User: The target is a bacterial flavin reductase. Where does this 65-residue minibinder sit on it?

Target: MNVLIFGATGGTGKQLVVQALAQGHTVTAFVRNPAKLAIEAPCLTIVRGDVLNRASVDSTVRGQEAVLSALGAPASQKDTVRSDGTRHILRAMDGAGVRRFVCMTTLGMGDSRALLPFSYKFIIVPLILRQAFADSERQEAEIRQSRLDWTVVRPATLTDGDRTGSYRHGFPATEKGIKIRIARADVADFMLKQLADNTYLHKTPGLSY

Starting binder: DKREIKRAFLILLVFFAEFPELGEQARKAIDEVRRAYKKGDRKEVRRLLRIYFRRFQRRVLAMYT

Here is the predicted structure of the unmutated complex.
């Protein structure tokens, strides 16, 4: 499958590239800095561009079959990079007739806020994560307004570890006993499974151990 | 202000409790601030709290990117 990956230099994005190649996909990685993605493979094309530059996004989306996004905001801080970049992606996909979109946001968006521990809701998020959470809410609103075949994946706190293939997904807002943690490798595992599965079409499944 | 310092301490304790990934560095930071507070060195307490809050803030934020 011809797959375009945004956020490919981030921890989850690198996992998406590696796992997509291992599954036999033809991968285009859209990156600001190609040196940060130190991967070479015959089915990997690295495109240098800025997700905030609409023309480069438009040209890269053409001919793709699906788009995966793991956009993050590095400390260099455009508080709107997730939502602004996603808006460009959505417009480019609509204009190119590319319909399948799988996008990572975060647990705590929308109705999944109820799953957050009290300390997260009232201390961690307001003091550390407020701008990132606000941008991810705007990102989800942009996606929900589109007519694309989208899935919004809401992973819990991201860790680094091997892909296990064993995690909870799509649980209700009343789910109990989740660890509020998931490895980036398992987020990538789940996102790639959405390419062949419509169970979460127009849904916002949470992921956690 | 004693209340402001106590509030900042509680925030560091929340980091330690909710993010085991911070490990012993968080505990050692809390102990260092506590020792400066016991000596009455409020300037050093404020300096340490700013340093450690920013450090742990960066580490926690990285878990969402």
């Amino acid at each position: 499958m011809n797959v375009l990956i945004f956020g490919a230099t981030g921890g989850t994005g690198k996992q998406l590239v590696v796992q997509a190649l291992a599954q036999g996909h033809t991968v285009t990685a859209f990156v600001r800095n190609p040196a940060k993605l130190a991967i070479e493979a015959p089915c990997l094309t690295i495109v240098r561009g800025d997700v905030l530059n609409r023309a480069s996004v438009d040209s890269t989306v053409r001919g793709q079959e699906a788009v995966l996004s793991a956009l993050g905001a590095p400390a260099s801080q455009k508080d709107t990079v997730r939502s602004d970049g996603t808006r460009h992606i959505l417009r480019a996909m609509d204009g190119a007739g590319v319909r399948r979109f799988v996008c990572m946001t975060t647990l705590g968006m929308g109705d999944s806020r109820a799953l957050l521990p009290f300390s997260y809701k009232f201390i961690i998020v307001p003091l550390i994560l407020r701008q990132a959470f606000a941008d991810s809410e705007r990102q989800e609103a942009e996606i929900r307004q589109s007519r694309l075949d989208w899935t919004v994946v809401r992973p819990a706190t991201l860790t680094d570890g091997d892909r296990t293939g064993s995690y909870r997904h799509g649980f209700p807002a009343t789910e109990k006993g989740i660890k509020i943690r998931i490895a980036r490798a398992d987020v990538a595992d789940f996102m790639l499974k959405q390419l062949a599965d419509n169970t979460y079409l127009h849904k916002t499944p949470g992921l956690s151990y | 202000d004693k209340r402001e310092i106590k509030r900042a301490f509680l925030i560091l304790l929340v980091f330690f409790a909710e993010f085991p990934e911070l490990g012993e560095q968080a505990r050692k930071a809390i102990d260092e601030v506590r020792r400066a507070y016991k000596k009455g060195d409020r300037k050093e307490v404020r300096r340490l709290l700013r340093i450690y809050f920013r450090r742990f803030q960066r580490r926690v934020l990285a878990m969402y990117t």

Model: It covers a largely hydrophobic helical stretch of the target, including Y120, I123, I124, L127, I128 and L129, and reaches the target's T157, L158, R181 and R184. The binder uses its first and third helices and the loop after the first. All structures and outcomes here are computed predictions about the interface, not measurements.

User: In the first round, what's the likely effect of Y64→F?

Model: Likely no real change, so the starting design remains the incumbent. In the binder's third helix, Y64 lies against the target's L129, F133 and T157 and hydrogen-bonds to T157 and, through its backbone, R82. Phenylalanine loses those bonds but keeps the packing and adds target Y120, which may compensate.

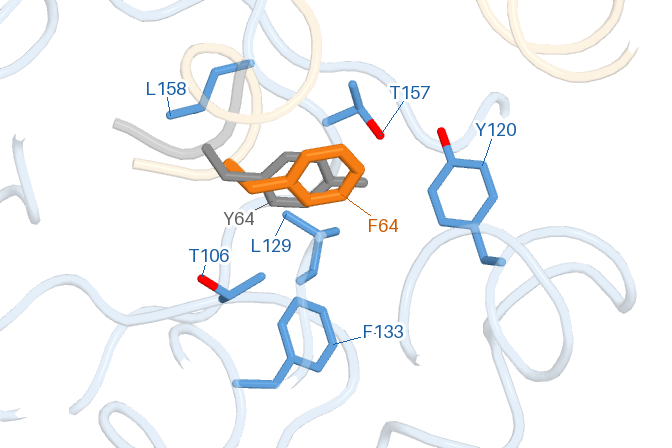
Y64→F, with the old side chain gray, the new one orange, and target residues including Y120, L129, F133 and T157 blue. Dashes in these pictures mark polar contacts in a single prediction; the text counts only contacts that most of the models share.

User: If we make E21→P, do we lose affinity?

Model: Yes, predicted affinity falls sharply. The binder's loop residue E21 forms a salt bridge with target R181, whereas proline only grazes target T159. Binder E18 also loses its backbone hydrogen bond to R181, so the cost may come from both the missing charge and a constrained loop.

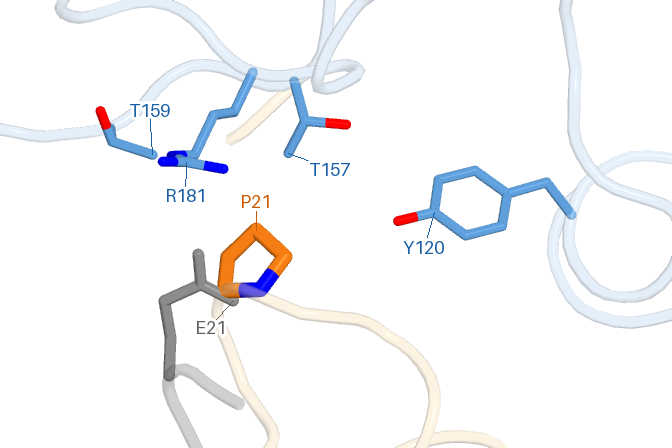
E21→P with target T159 and R181.

User: What's the binding verdict on E18→F, G23→D and F53→R together?

Model: Unfavorable: much weaker predicted binding. Beforehand, the binder's first-helix E18 hydrogen-bonds to target S119 and R181, loop residue G23 has no lasting contact, and third-helix F53 brushes target L127. The variant cannot be placed reliably, so contacts cannot assign the blame.

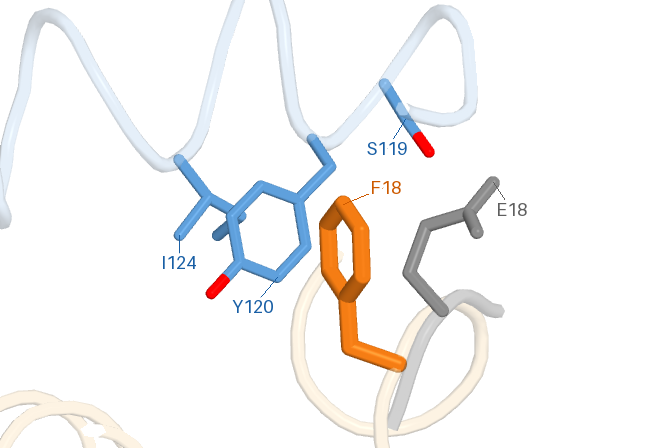
E18→F with target S119, Y120 and I124.

User: Is Y64→W deleterious to binding of the target?

Model: Yes, it is predicted to be severely deleterious. No dependable bound arrangement emerges. Since tyrosine and phenylalanine both fit beside the target's L129, F133 and T157, the larger double ring may be too bulky.

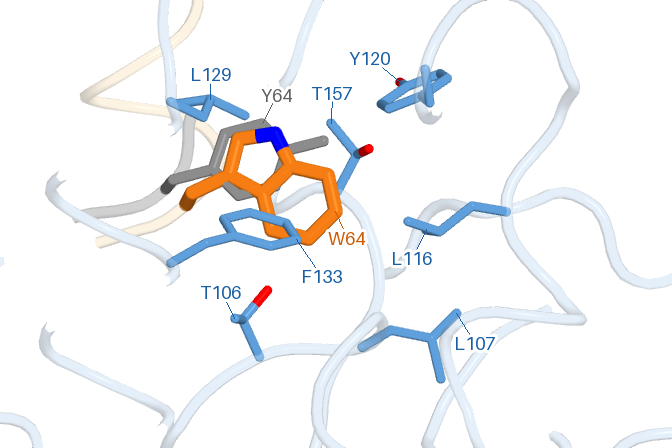
Y64→W with target Y120, L129, F133 and T157.

User: Do F15→L, Y64→H and T65→Q make this a weaker binder?

Model: No, a stronger one by prediction, and all three carry forward in the new incumbent. In the first helix, leucine keeps phenylalanine's contacts with target I124 and I128. H64 gives up target F133 and R82 but still touches L129 and hydrogen-bonds to T157. At the binder's tip, where threonine only skims the surface, the longer glutamine hydrogen-bonds to the backbone of target A73. That bond may help, but no replacement can be credited individually.

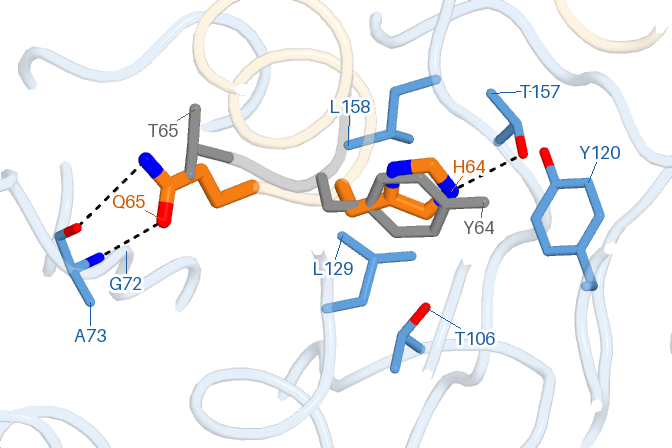
Y64→H and T65→Q with target A73, L129 and T157.

User: What's the likely effect of M63→H on this new incumbent?

Model: Likely a large loss in binding. The binder's third-helix M63 rests on target T157 and pairs backbone to backbone with L158. Histidine keeps both and adds a hydrogen bond to L158's backbone. However, binder E21 loses its salt bridge, and binder L15 and F19 lose target I128 and I124, respectively. A rigid polar ring in place of a flexible nonpolar chain may shift the whole binder.

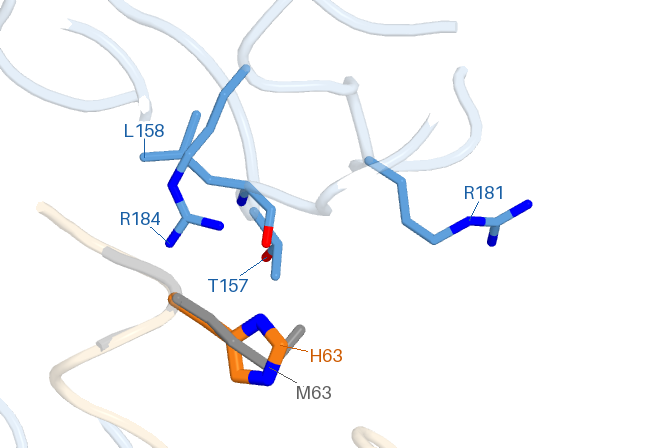
M63→H with target T157, L158 and R181.

User: If we make I11→L, I30→L and M63→F, do we lose affinity?

Model: Yes, modelled affinity falls. The binder's first-helix position 11 still touches target L127, and second-helix position 30 stays off the interface. F63 preserves methionine's contacts, but binder H64 loses its hydrogen bond to target T157, and binder L61 leaves target I128. The ring may disturb its neighbors, though this round doesn't isolate it.

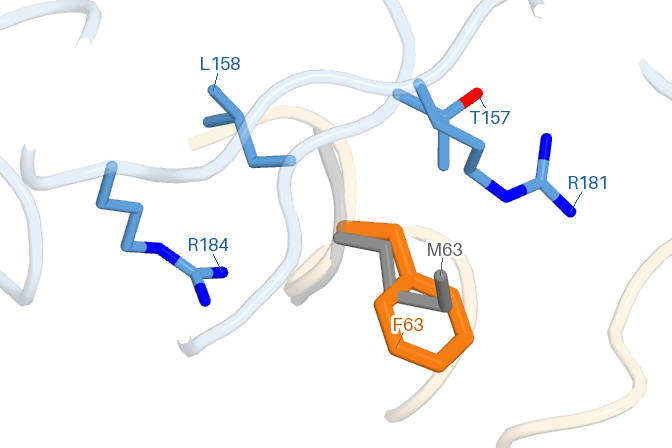
M63→F with target T157, L158 and R184.

User: What's the verdict on E18→F, F53→R and M63→H?

Model: Unfavorable: binding is computed to be far weaker. F18 trades glutamate's hydrogen bonds for packing against target P117 and Y120. R53 abandons target I128, which F53 touches in the incumbent. H63 again adds its bond to target L158 while the E21 salt bridge disappears. M63→H is very costly alone, so it could explain much of this loss.

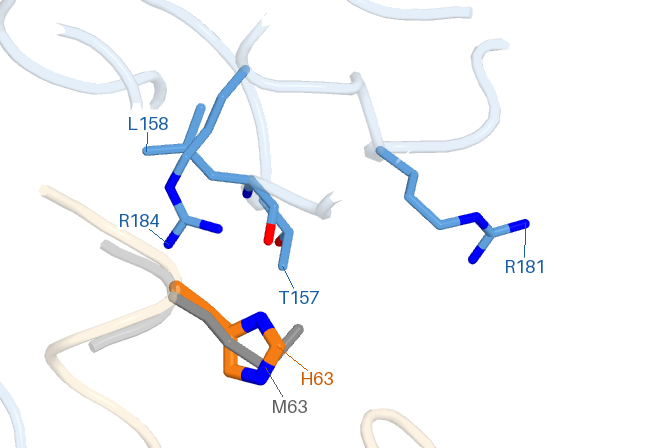
M63→H with target T157, L158, R181 and R184.

User: Is E18→F alone deleterious?

Model: Yes, the prediction is deleterious. The ring lies against target P117 and Y120 and the backbone bond to R181 survives, but the hydrogen bond to S119 goes. The added nonpolar contact apparently doesn't make up for that polar pairing.

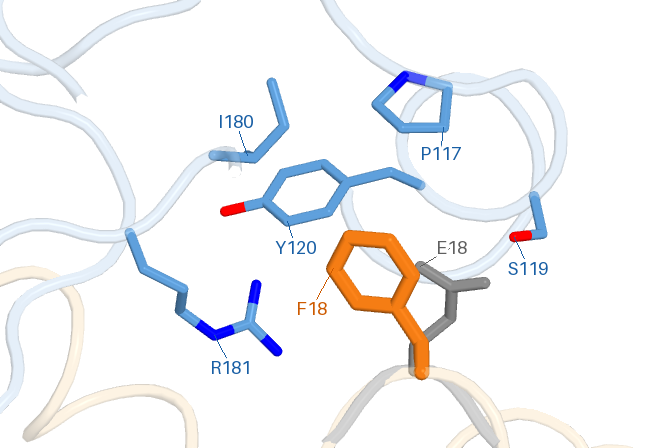
E18→F with target P117, S119, Y120 and R181.

User: Does V14→A make this a weaker binder?

Model: Yes, it is expected to be weaker. The binder's first-helix V14 touches target I123, and alanine touches both I123 and I124, so local contacts don't explain the loss. Farther away, binder H64 parts from target T157, suggesting that the smaller side chain lets the binder settle differently.

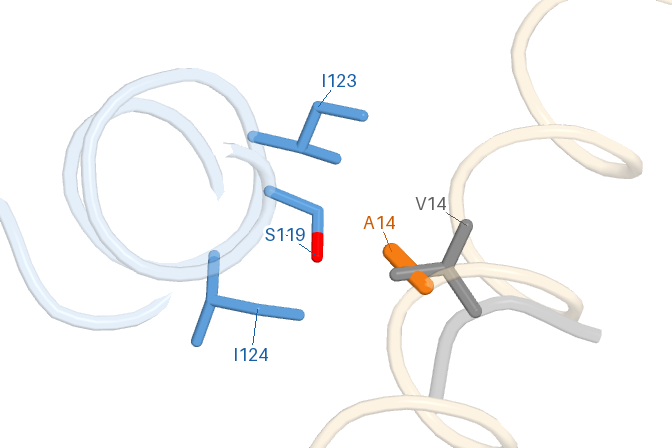
V14→A with target S119, I123 and I124.

User: What's the likely effect of F19→G?

Model: Likely a large loss in binding. From the binder's loop, F19 presses against target Y120 and I124, while glycine holds no stable contact. Binder E18 also loses its backbone bond to target R181. Removing the ring probably costs hydrophobic burial and loosens the loop.

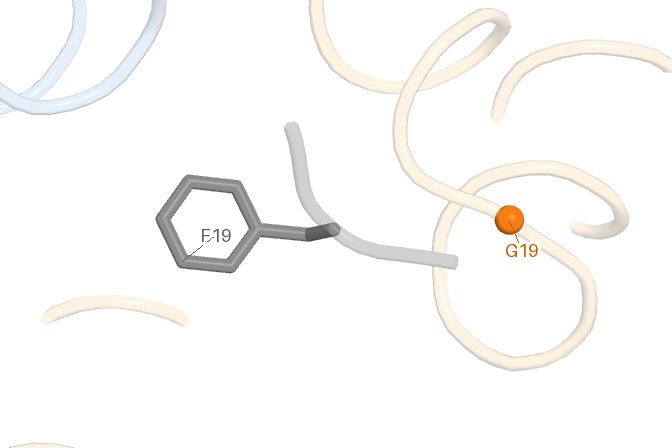
F19→G, with the old binder laid onto the new pose and no target residue near enough to draw.

User: If we make E18→S, do we lose affinity?

Model: No, predicted affinity is about the same, and the incumbent stays. Serine keeps the hydrogen bond to target S119 and the backbone bond to R181. Set beside E18→F, this suggests that hydrogen bonding matters more here than charge or length.

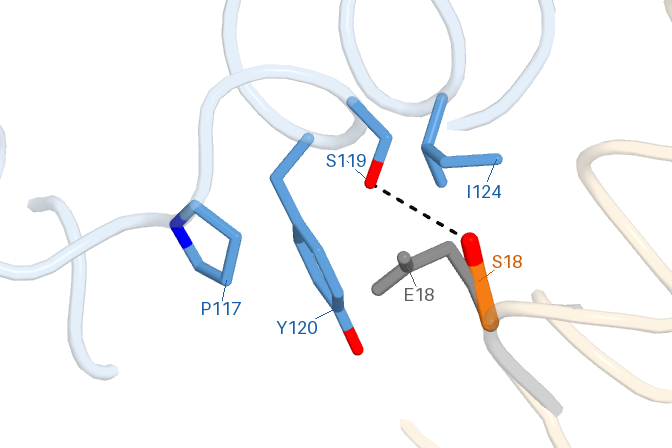
E18→S with target P117, S119 and Y120.

User: What's the binding verdict on Q57→A?

Model: Favorable: stronger predicted binding, so this replacement joins the incumbent. Both side chains touch target I128 from the binder's third helix. With alanine, binder H64 gains packing and a hydrogen bond with target Y120, while binder L61 loses target I128 and L129. A small, helix-favoring residue may suit this nonpolar surface better than a polar amide.

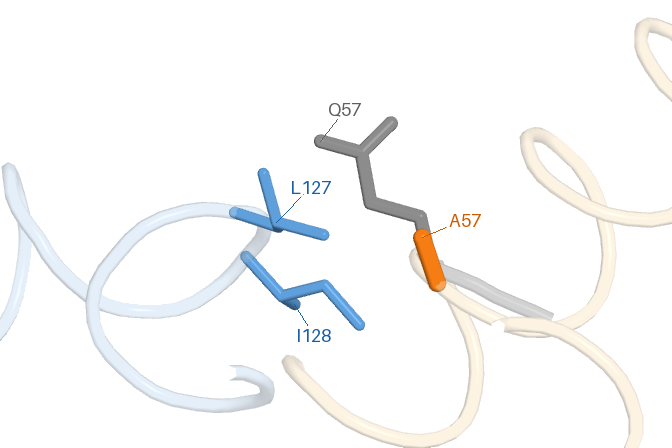
Q57→A with target L127 and I128.

User: With A57 in place, is M63→H deleterious?

Model: Yes, strongly so in the prediction. Histidine again keeps methionine's contacts and adds a bond to target L158, while binder F19 loses target I124 and binder E21 loses target R181. The local gain seems outweighed by disruption elsewhere.

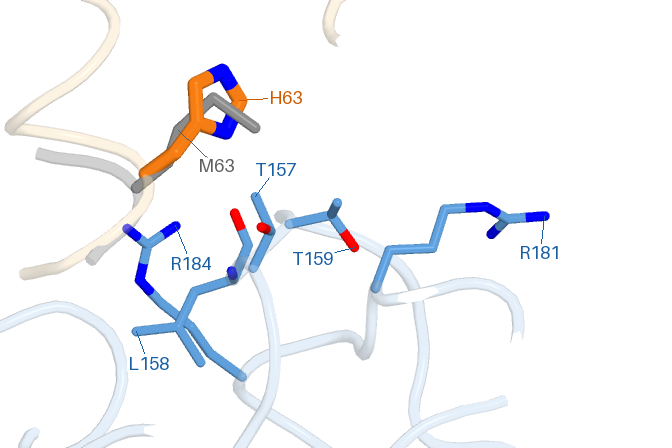
M63→H with target T157, L158, T159 and R181.

User: Does L10→A make this a weaker binder?

Model: No, computed binding is essentially unchanged, and the incumbent keeps L10. Neither side chain at this first-helix position steadily engages the target, which probably explains the tolerance.

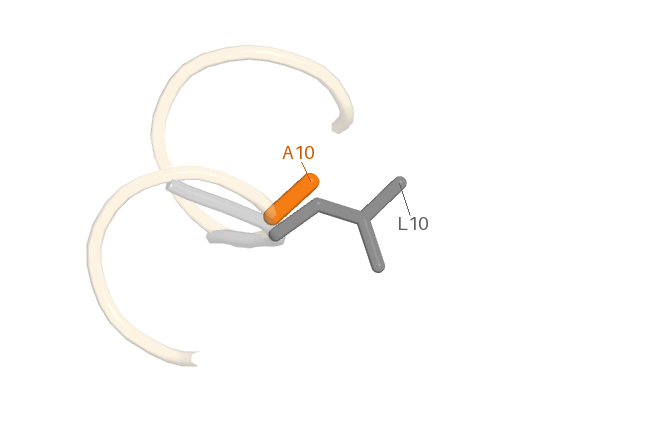
L10→A, with no target residue close enough to show.

User: Which design is best overall, and what does this target want from a binder?

Model: The best carries F15→L, Q57→A, Y64→H and T65→Q. It is predicted to bind far better than the starting design, with a confidently modelled interface.

Final binder: DKREIKRAFLILLVLFAEFPELGEQARKAIDEVRRAYKKGDRKEVRRLLRIYFRRFARRVLAMHQ

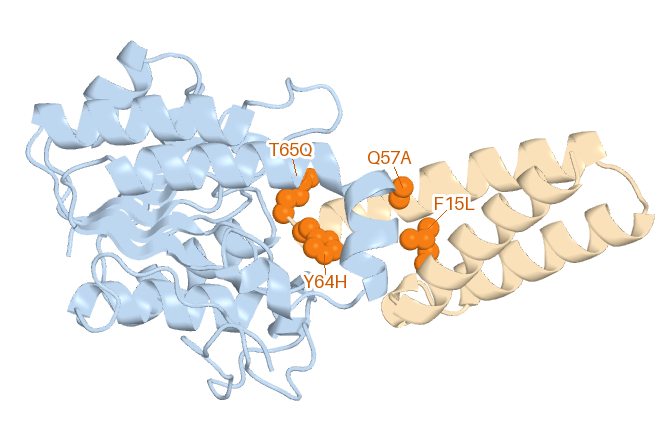
The final complex, with the target pale blue, the binder pale orange and the side chains that differ from the start as orange spheres.

The predictions favor nonpolar coverage of the target's Y120, I123, I124, L127 and I128, supplied by binder I11, V14, L15, F19, F53, A57 and V60. Size preferences are local: phenylalanine beats glycine at 19 and valine beats alanine at 14, yet alanine beats glutamine at 57.

Around that patch, they favor a hydrogen-bonding side chain at binder position 18 for target S119, and glutamate at 21 for target R181. Beside the target's T157 and L158, they favor methionine at binder position 63 and a single ring at 64. H64 and Q65, which reaches target A73 and R82, are supported as an improvement only together with L15.

They argue against proline at 21, phenylalanine at 18, tryptophan at 64, and histidine or possibly phenylalanine at 63, where keeping the local contacts is not enough to preserve the rest of the interface.